Client: A cysteine on one of the target's strands lies against a binder tryptophan at the site I'm interested in. The target is a DNA/RNA non-specific endonuclease from Paeniclostridium.

Its sequence is: MFKREKLIFNNKHFQKRVESKIREITCILEKDKLVYKYDTTTKIIVPEDIYKVIEENDTVYIVSLNKTILLIIPNSAFKDISQKNEFVKKIREFNS

The starting minibinder, 71 residues long, is: SASVWKIPFPKSKRARVRILRRALRFMRRGLGTPEEEVAELAEAVEEAEEEGEESVERLWRMMIDGLNGLQ

Backbone model:
């Protein structure tokens, strides 16, 4: 849960580590885990972490069981609609 | 056996701010996030927009990472 003071504090502490600008994320879907990488950060999501994949307002959201957002991908970030549909299909299969 | 997607982040400050504001609306309507929390995040977005591109990028990262409760 974000508070204004926590967000300001976290933003200040990230300044040194974010001198390299984030340009892309890499999603690697294996049988039992989804690996999400950007910059020097690696996060691992297991099927049990995901509540639902939701498409709304030209954006794909992967939502956790705690109703937090695990991943935000605007439709424009996919190469085309086929890539987006395959992504959504694969993540839904991973979650089921 | 692995599927791999390389997804470019929106590069402009304007595009990133637009996506963050869209996510705030989704949090309110789709996730039921309390209005006070959405308002606080909206203020953080406005401040980051005034500060510049790097601040918006850092806020984006913190929202994604912090929404998992790990950062």
């Amino acid at each position: 849960m974000f508070k204004r003071e926590k967000l300001i504090f976290n933003n200040k502490h990230f300044q040194k580590r974010v001198e390299s600008k984030i340009r892309e994320i890499t999603c690697i879907l294996e049988k039992d885990k989804l690996v999400y990488k950007y910059d020097t950060t690696t996060k691992i999501i297991v099927p049990e972490d995901i509540y639902k994949v939701i498409e709304e307002n030209d954006t794909v959201y992967i939502v956790s069981l705690n109703k937090t957002i695990l991943l935000i991908i605007p439709n424009s970030a996919f190469k085309d609609i086929s890539q987006k549909n395959e992504f959504v299909k694969k993540i839904r299969e991973f979650n089921s | 056996s692995a599927s791999v997607w390389k997804i470019p982040f929106p590069k402009s400050k304007r595009a990133r701010v637009r996506i963050l504001r869209r996510a705030l609306r989704f949090m309110r309507r789709g996730l039921g996030t309390p209005e006070e929390e959405v308002a606080e995040l909206a203020e953080a977005v406005e401040e980051a927009e005034e500060e510049g591109e790097e601040s918006v990028e850092r806020l984006w990262r913190m929202m994604i990472d912090g929404l998992n409760g790990l950062q």

How do they fit together?

Consultant: All structures and binding outcomes here come from computation rather than measurement. The binder's strand pairs with the target strand carrying that cysteine, Cys27. Its first helix lays Phe26 across the target's sheet, and its third helix reaches target Tyr36 and Tyr38. This is our initial working design, and replacements carry forward only when a candidate improves on it.

Client: Assuming a Glu37Ala candidate were built, would it beat the working design?

Consultant: Probably not; it is predicted to fall far short. Glu37, in the binder's second helix, has no lasting contact with the target, yet with alanine the binder cannot be placed reliably. The contacts don't explain this.

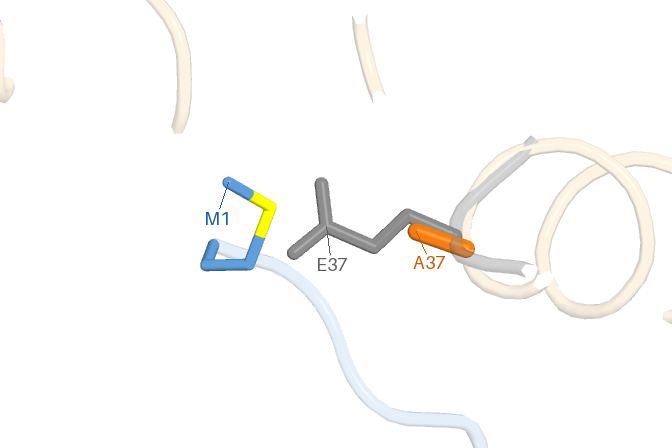
Glu37Ala overlaid on the earlier pose, with the old side chain gray, the new one orange and target Met1 blue. In every panel, a dashed line is a polar contact in that particular model; the discussion ignores those that don't recur across predictions.

Client: Were the binder to carry Phe9Leu + Arg22Asn, how would it fare?

Consultant: Likely on par with the working design. In the loop after the binder's strand, leucine preserves phenylalanine's contacts with target Ile22 and Ile25 and its backbone hydrogen bond to Arg23. In the first helix, Arg22 hydrogen-bonds to target Thr59 and the Asn57 backbone, whereas asparagine only grazes Asn57 and Tyr61. Those bonds seem dispensable in this combination.

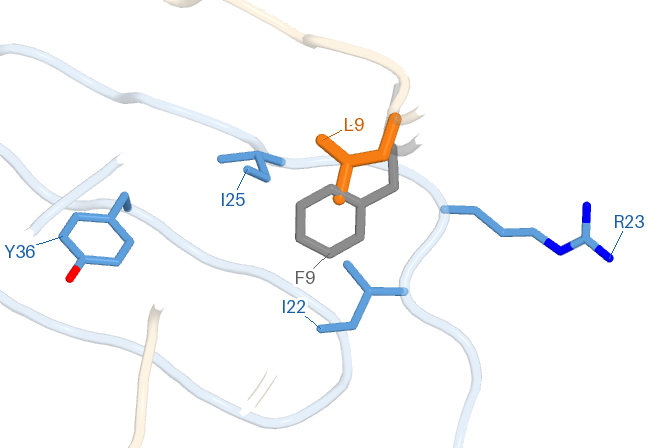
Phe9Leu with target Ile22, Arg23, Ile25 and Tyr36.

Client: Summarise the binding consequence of Arg22Ala.

Consultant: Greatly reduced binding is predicted. Alanine gives up the same hydrogen bonds and just brushes target Tyr61, while binder Glu57 leaves target Lys21. Since the asparagine candidate also lacks those bonds, their loss is an incomplete explanation. Some size or polarity may matter here.

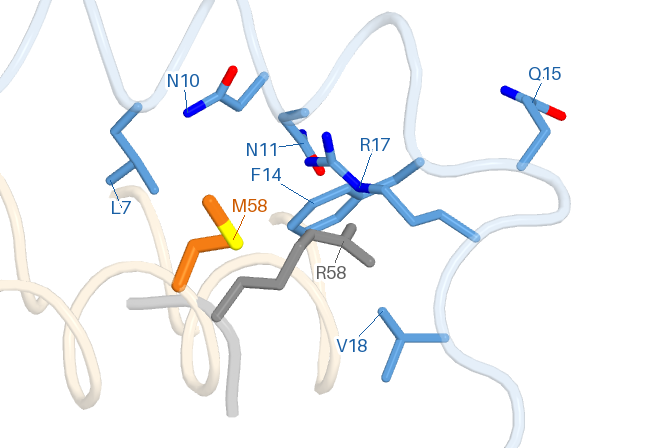
Arg58Met with target Asn10, Asn11 and Phe14.

Client: I have taken that out of turn, since Pro8Arg + Arg58Met comes before Arg22Ala. How would that pair change the interaction?

Consultant: The prediction is that it wouldn't. On the binder's strand, Pro8 rests against target Ala77; arginine makes a backbone hydrogen bond there and a salt bridge to target Glu24, but approaches the positive Arg23. In the third helix, methionine replaces an unengaged arginine and meets target Asn10 and Phe14. Charge repulsion may offset these gains. Neither this pair nor Arg22Ala carries forward.

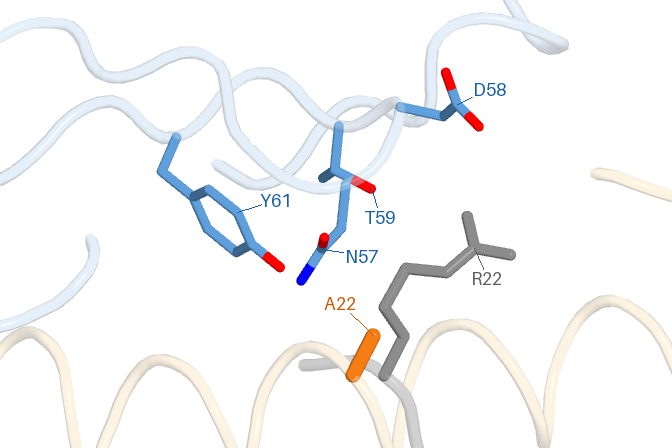
Arg22Ala with target Asn57, Asp58, Thr59 and Tyr61.

Client: How would you characterise the impact of Arg16Glu on the bound state?

Consultant: Its modelled stability is about the same. Arg16, in the binder's first helix, hydrogen-bonds to the backbone of target Ile22. Glutamate instead forms a salt bridge with target Arg23, apparently an even trade.

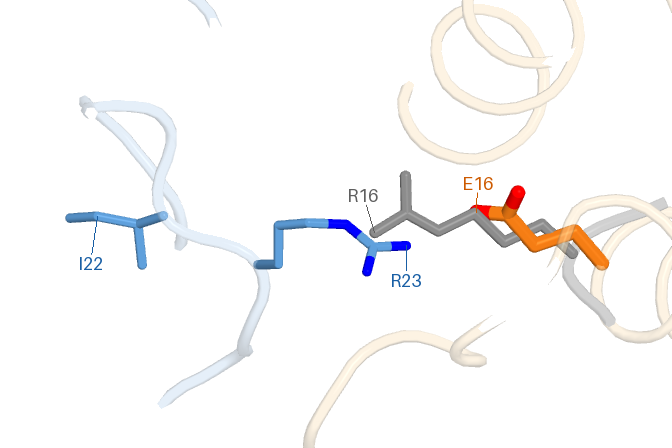
Arg16Glu with target Ile22 and Arg23.

Client: If Leu31Thr were built, would it outdo the working design?

Consultant: Probably not; expect much weaker binding. Leu31, also in the first helix, leans on target Val63 and Lys67. With threonine, no dependable bound arrangement emerges. A short, polar side chain plausibly covers that patch poorly.

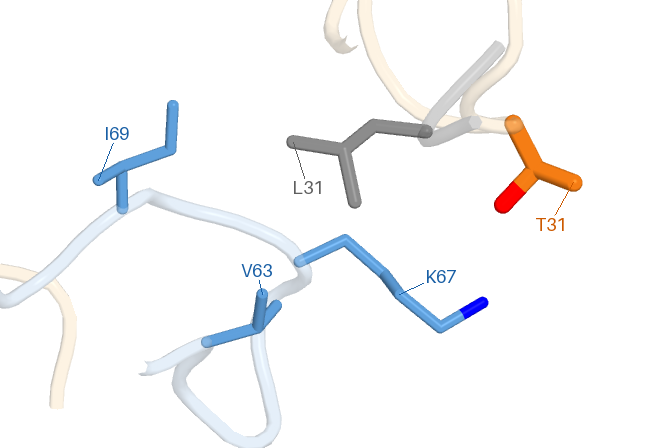
Leu31Thr overlaid on the earlier pose, with target Val63, Lys67 and Ile69.

Client: How would a binder carrying Glu37Trp fare?

Consultant: Far worse than the working design, by prediction. As with alanine, its placement becomes uncertain, although the glutamate has no steady target contact to lose. With both small and large substitutes faring badly, I suspect glutamate supports the binder's own fold.

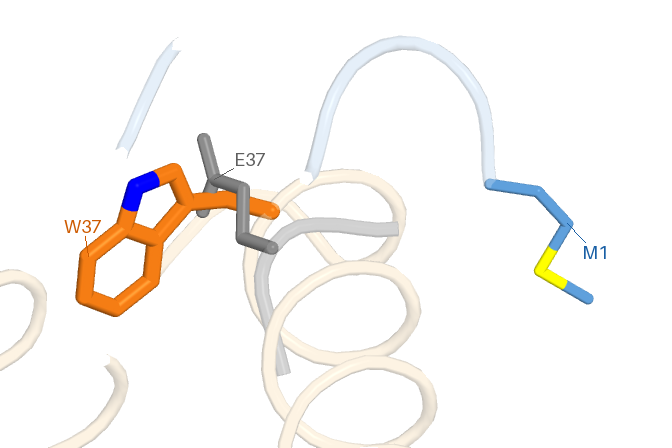
Glu37Trp with target Met1.

Client: Sum up what Ile19Val + Phe26Val means for binding.

Consultant: Sharply reduced binding, as computed. Both lie in the binder's first helix. Position 19 moves from target Pro74 to Ile72. Phe26 spans target Ile54, Glu56, Tyr61, Val63 and Ile69, while valine reaches only Tyr61. Uncovering that largely hydrophobic surface probably hurts, though neither replacement can be blamed separately.

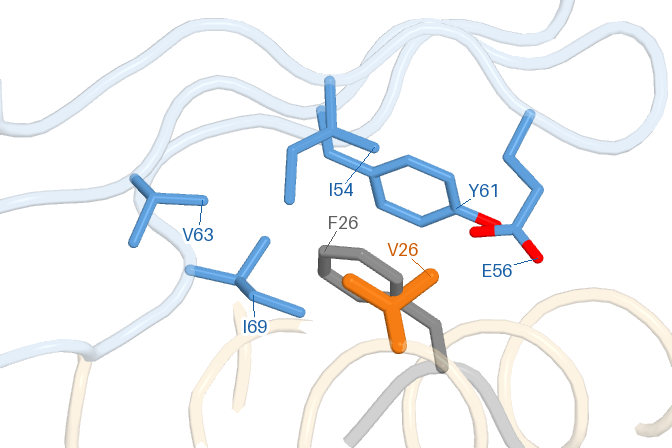
Phe26Val with target Ile54, Glu56, Tyr61, Val63 and Ile69.

Client: How would Glu37Gln + Glu51Tyr change the interaction?

Consultant: It is expected to weaken it greatly. Neither binder glutamate, in the second helix or the following loop, steadily touches the target, and the candidate has no trustworthy placement. A need for negative charge at position 37 would fit, but the tyrosine could also be responsible.

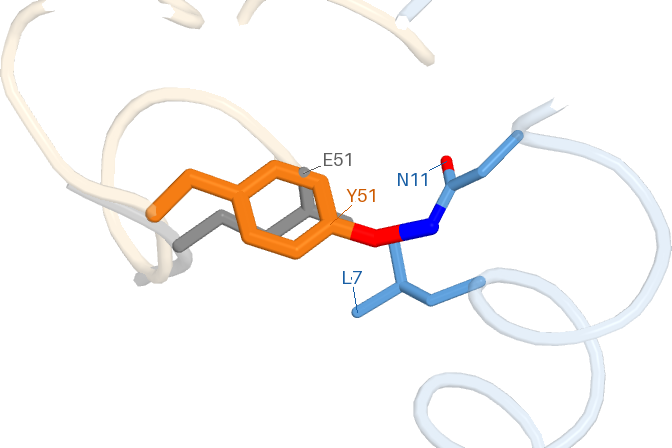
Glu51Tyr with target Leu7 and Asn11.

Client: What is the impact of Ile7Val on the bound state?

Consultant: It is strongly destabilised in the prediction. On the binder's strand, Ile7 touches target Ile73 and Ala77. Valine keeps Ala77 and the backbone pairing with target Ile25, but loses Ile73, and binder Arg22 loses its bond to target Thr59. Being a carbon shorter probably leaves this hydrophobic pocket underfilled.

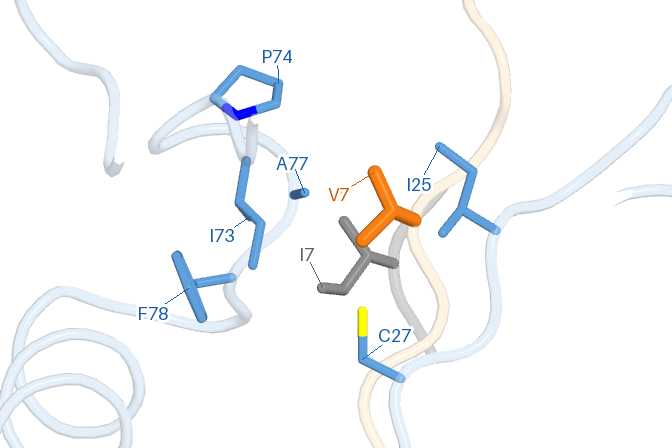
Ile7Val with target Ile25, Ile73, Ala77 and Phe78.

Client: Assuming Ile7Leu + Pro8Arg were built, would it beat the working design?

Consultant: Most likely, yes; it is predicted to bind better and becomes the working design. Leucine keeps target Ile73 and reaches Phe78 in place of Ala77. Arginine forms a salt bridge with target Glu24 and a backbone hydrogen bond with Ala77; unlike proline, it has an amide hydrogen to offer. The binder also shifts, bringing its Phe9 against target Ile73 and Pro74. Pro8Arg brings no gain alongside Arg58Met, but neither replacement appears alone, so the pair shares the credit.

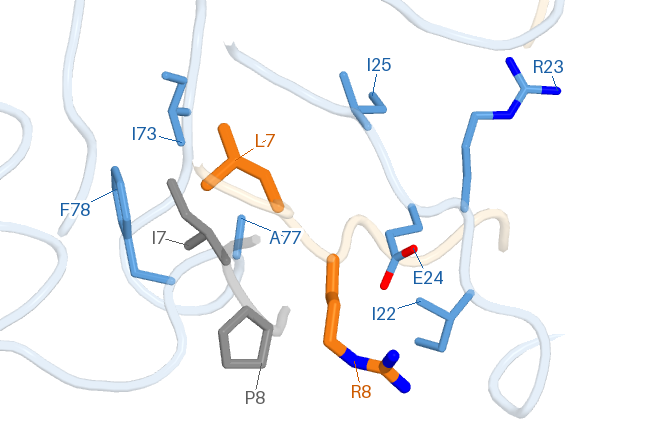
Ile7Leu + Pro8Arg with target Glu24, Ile73, Ala77 and Phe78.

Client: Were that binder to carry Leu7Tyr + Arg28Trp, how would it fare?

Consultant: Likely far worse. Tyrosine sits against target Ile25 and Ala77, abandoning Ile73 and Phe78. The binder moves, and its Arg8 and Phe9 lose backbone bonds to the target. Position 28, in the first helix, stays unengaged either way, so I suspect the tyrosine, though this pair cannot settle it.

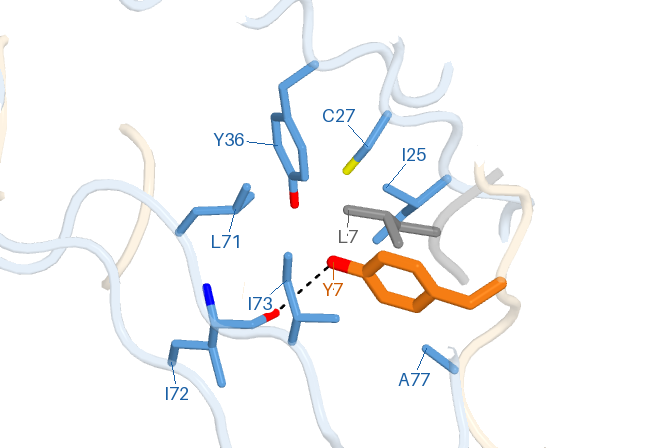
Leu7Tyr with target Ile25, Cys27, Ile73 and Ala77.

Client: Summarise the consequence of Arg16Leu.

Consultant: Enhanced binding is predicted, and the replacement joins the working design. By now, binder Arg16 lies near the similarly charged target Arg23. Leucine makes no persistent target contact, but binder Ala23 settles against target Tyr61 and Ile72. Relief of repulsion is plausible, though perhaps only part of the story: glutamate also removes the positive charge, without benefit in the starting design.

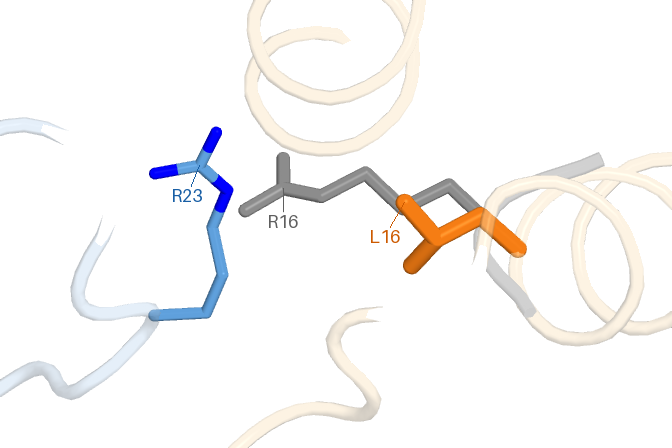
Arg16Leu with target Arg23.

Client: How would Leu7Tyr alone change the interaction?

Consultant: It would weaken it greatly, according to the prediction. Leucine nestles among target Ile25, Cys27, Ile73 and Phe78. Tyrosine retains the strand pairing but rests only against Cys27 and Ala77, and binder Arg8 again loses its backbone bond. So tyrosine suffices for the loss, probably because it is too bulky or polar for the pocket.

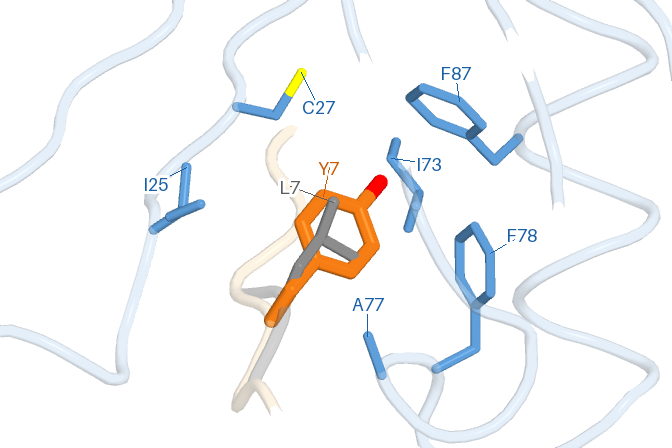
Leu7Tyr with target Cys27, Ile73, Ala77 and Phe78.

Client: How would you characterise the effect of Ile64Leu on the bound state?

Consultant: Its computed stability is essentially unaltered. In the binder's third helix, leucine maintains isoleucine's contacts with target Ile25, Tyr36 and Tyr38 while letting go of Leu71. This surface seems to accept either branching pattern.

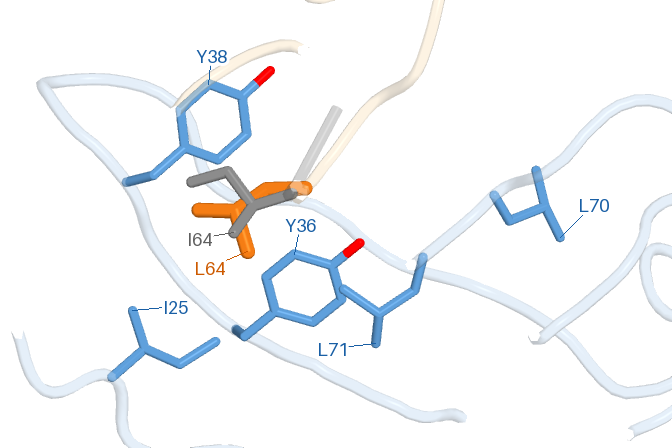
Ile64Leu with target Ile25, Tyr36, Tyr38 and Leu71.

Client: If Trp5Leu were built, would it beat the working design?

Consultant: Probably not; they are predicted to be even. On the binder's strand, leucine holds on to target Cys27, Leu29, Gln83 and Phe87. It gives up tryptophan's contact with Lys90 and hydrogen bond to Glu86, but gains target Phe78. Hydrophobic coverage appears to matter more than the ring itself.

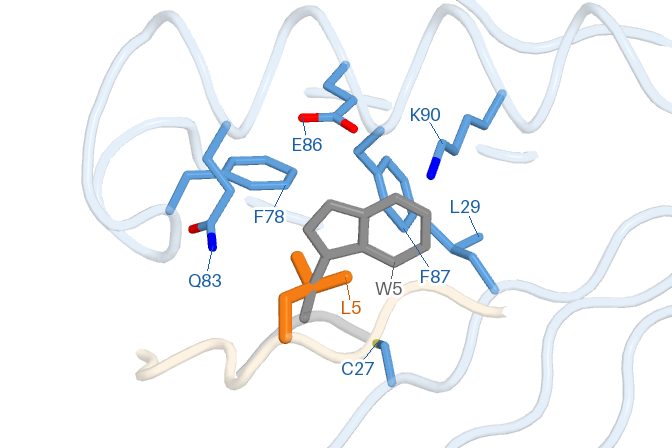
Trp5Leu with target Cys27, Leu29, Phe78, Glu86 and Phe87.

Client: How would the binder fare with Ile64Leu + Asp65Asn?

Consultant: Likely level with the working design. Leucine again loses target Leu71. Next door, aspartate's salt bridge with target Lys43 gives way to asparagine's hydrogen bonds with Tyr38 and Lys43, suggesting that a neutral polar group can serve.

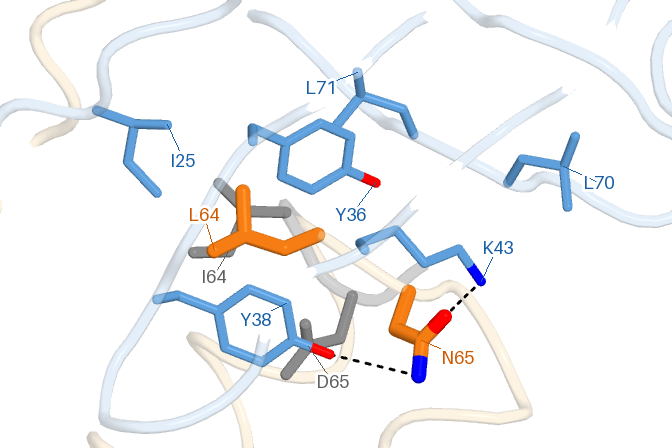
Ile64Leu + Asp65Asn with target Tyr36, Tyr38, Lys43 and Leu71.

Client: Sum up the binding consequence of Ser3Ala + Ile64Leu.

Consultant: Binding is modelled as about unchanged. Early in the binder's strand, alanine swaps serine's hydrogen bond to target Lys90 for simple contact and preserves the backbone pairing with Leu29, which needs no hydroxyl. Binder Leu64 lies against target Ile25, Tyr36 and Tyr38, again without Leu71.

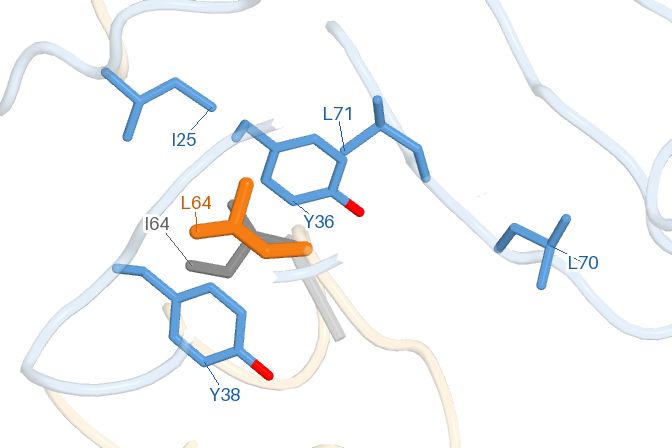
Ile64Leu with target Ile25, Tyr36, Tyr38, Leu70 and Leu71.

Client: How would Leu31Phe change the interaction?

Consultant: It isn't expected to change its strength. Phenylalanine keeps leucine's contact with target Val63 and adds Ile54, while binder Leu67 leaves target Ile72. Set beside threonine, this suggests that position 31 needs a sizeable hydrophobic group, with no reward for extra bulk.

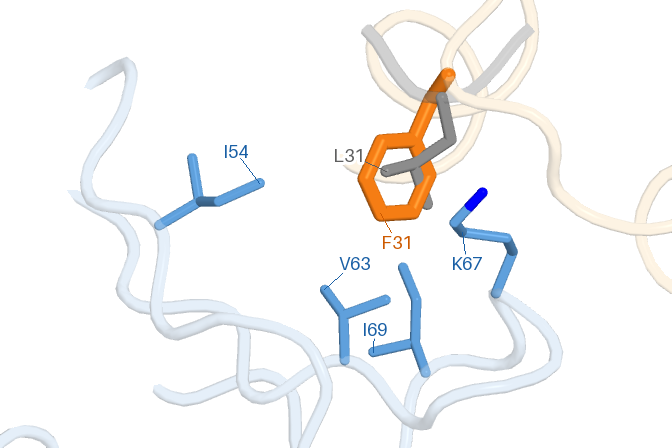
Leu31Phe with target Ile54, Val63, Lys67 and Ile69.

Client: Which design comes out best overall?

Consultant: The one carrying Ile7Leu + Pro8Arg + Arg16Leu. It is predicted to bind far better than the start, with a confidently modelled interface.

Its sequence is: SASVWKLRFPKSKRALVRILRRALRFMRRGLGTPEEEVAELAEAVEEAEEEGEESVERLWRMMIDGLNGLQ

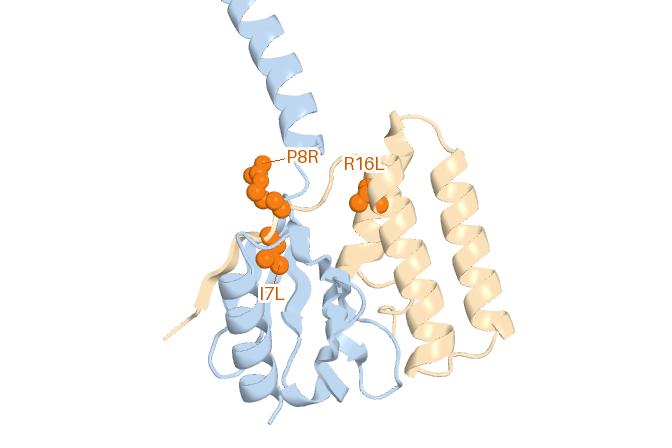
The final complex, with the target pale blue, the binder pale orange and the side chains changed from the start as orange spheres.

Client: So what does this target want from a binder?

Consultant: The predictions favor a strand that pairs with target Ile25, Cys27 and Leu29 and presents hydrophobic side chains at binder positions 5 and 7. Tryptophan or leucine serves at 5. Position 7 is more selective: leucine does best, in company with Arg8 beside target Glu24, while valine and tyrosine are to be avoided.

In the binder's first helix, they favor keeping Ile19 and Phe26, with leucine or phenylalanine rather than threonine at 31. At 16, near target Arg23, leucine is preferred to arginine. At 22, keep arginine, or possibly use asparagine, and avoid alanine.

The third helix accepts isoleucine or leucine at 64, against the target's tyrosines, and a polar partner for target Lys43 at 65. The predictions also favor leaving binder Glu37 alone: despite its lack of steady target contact, every candidate that replaces it fares far worse.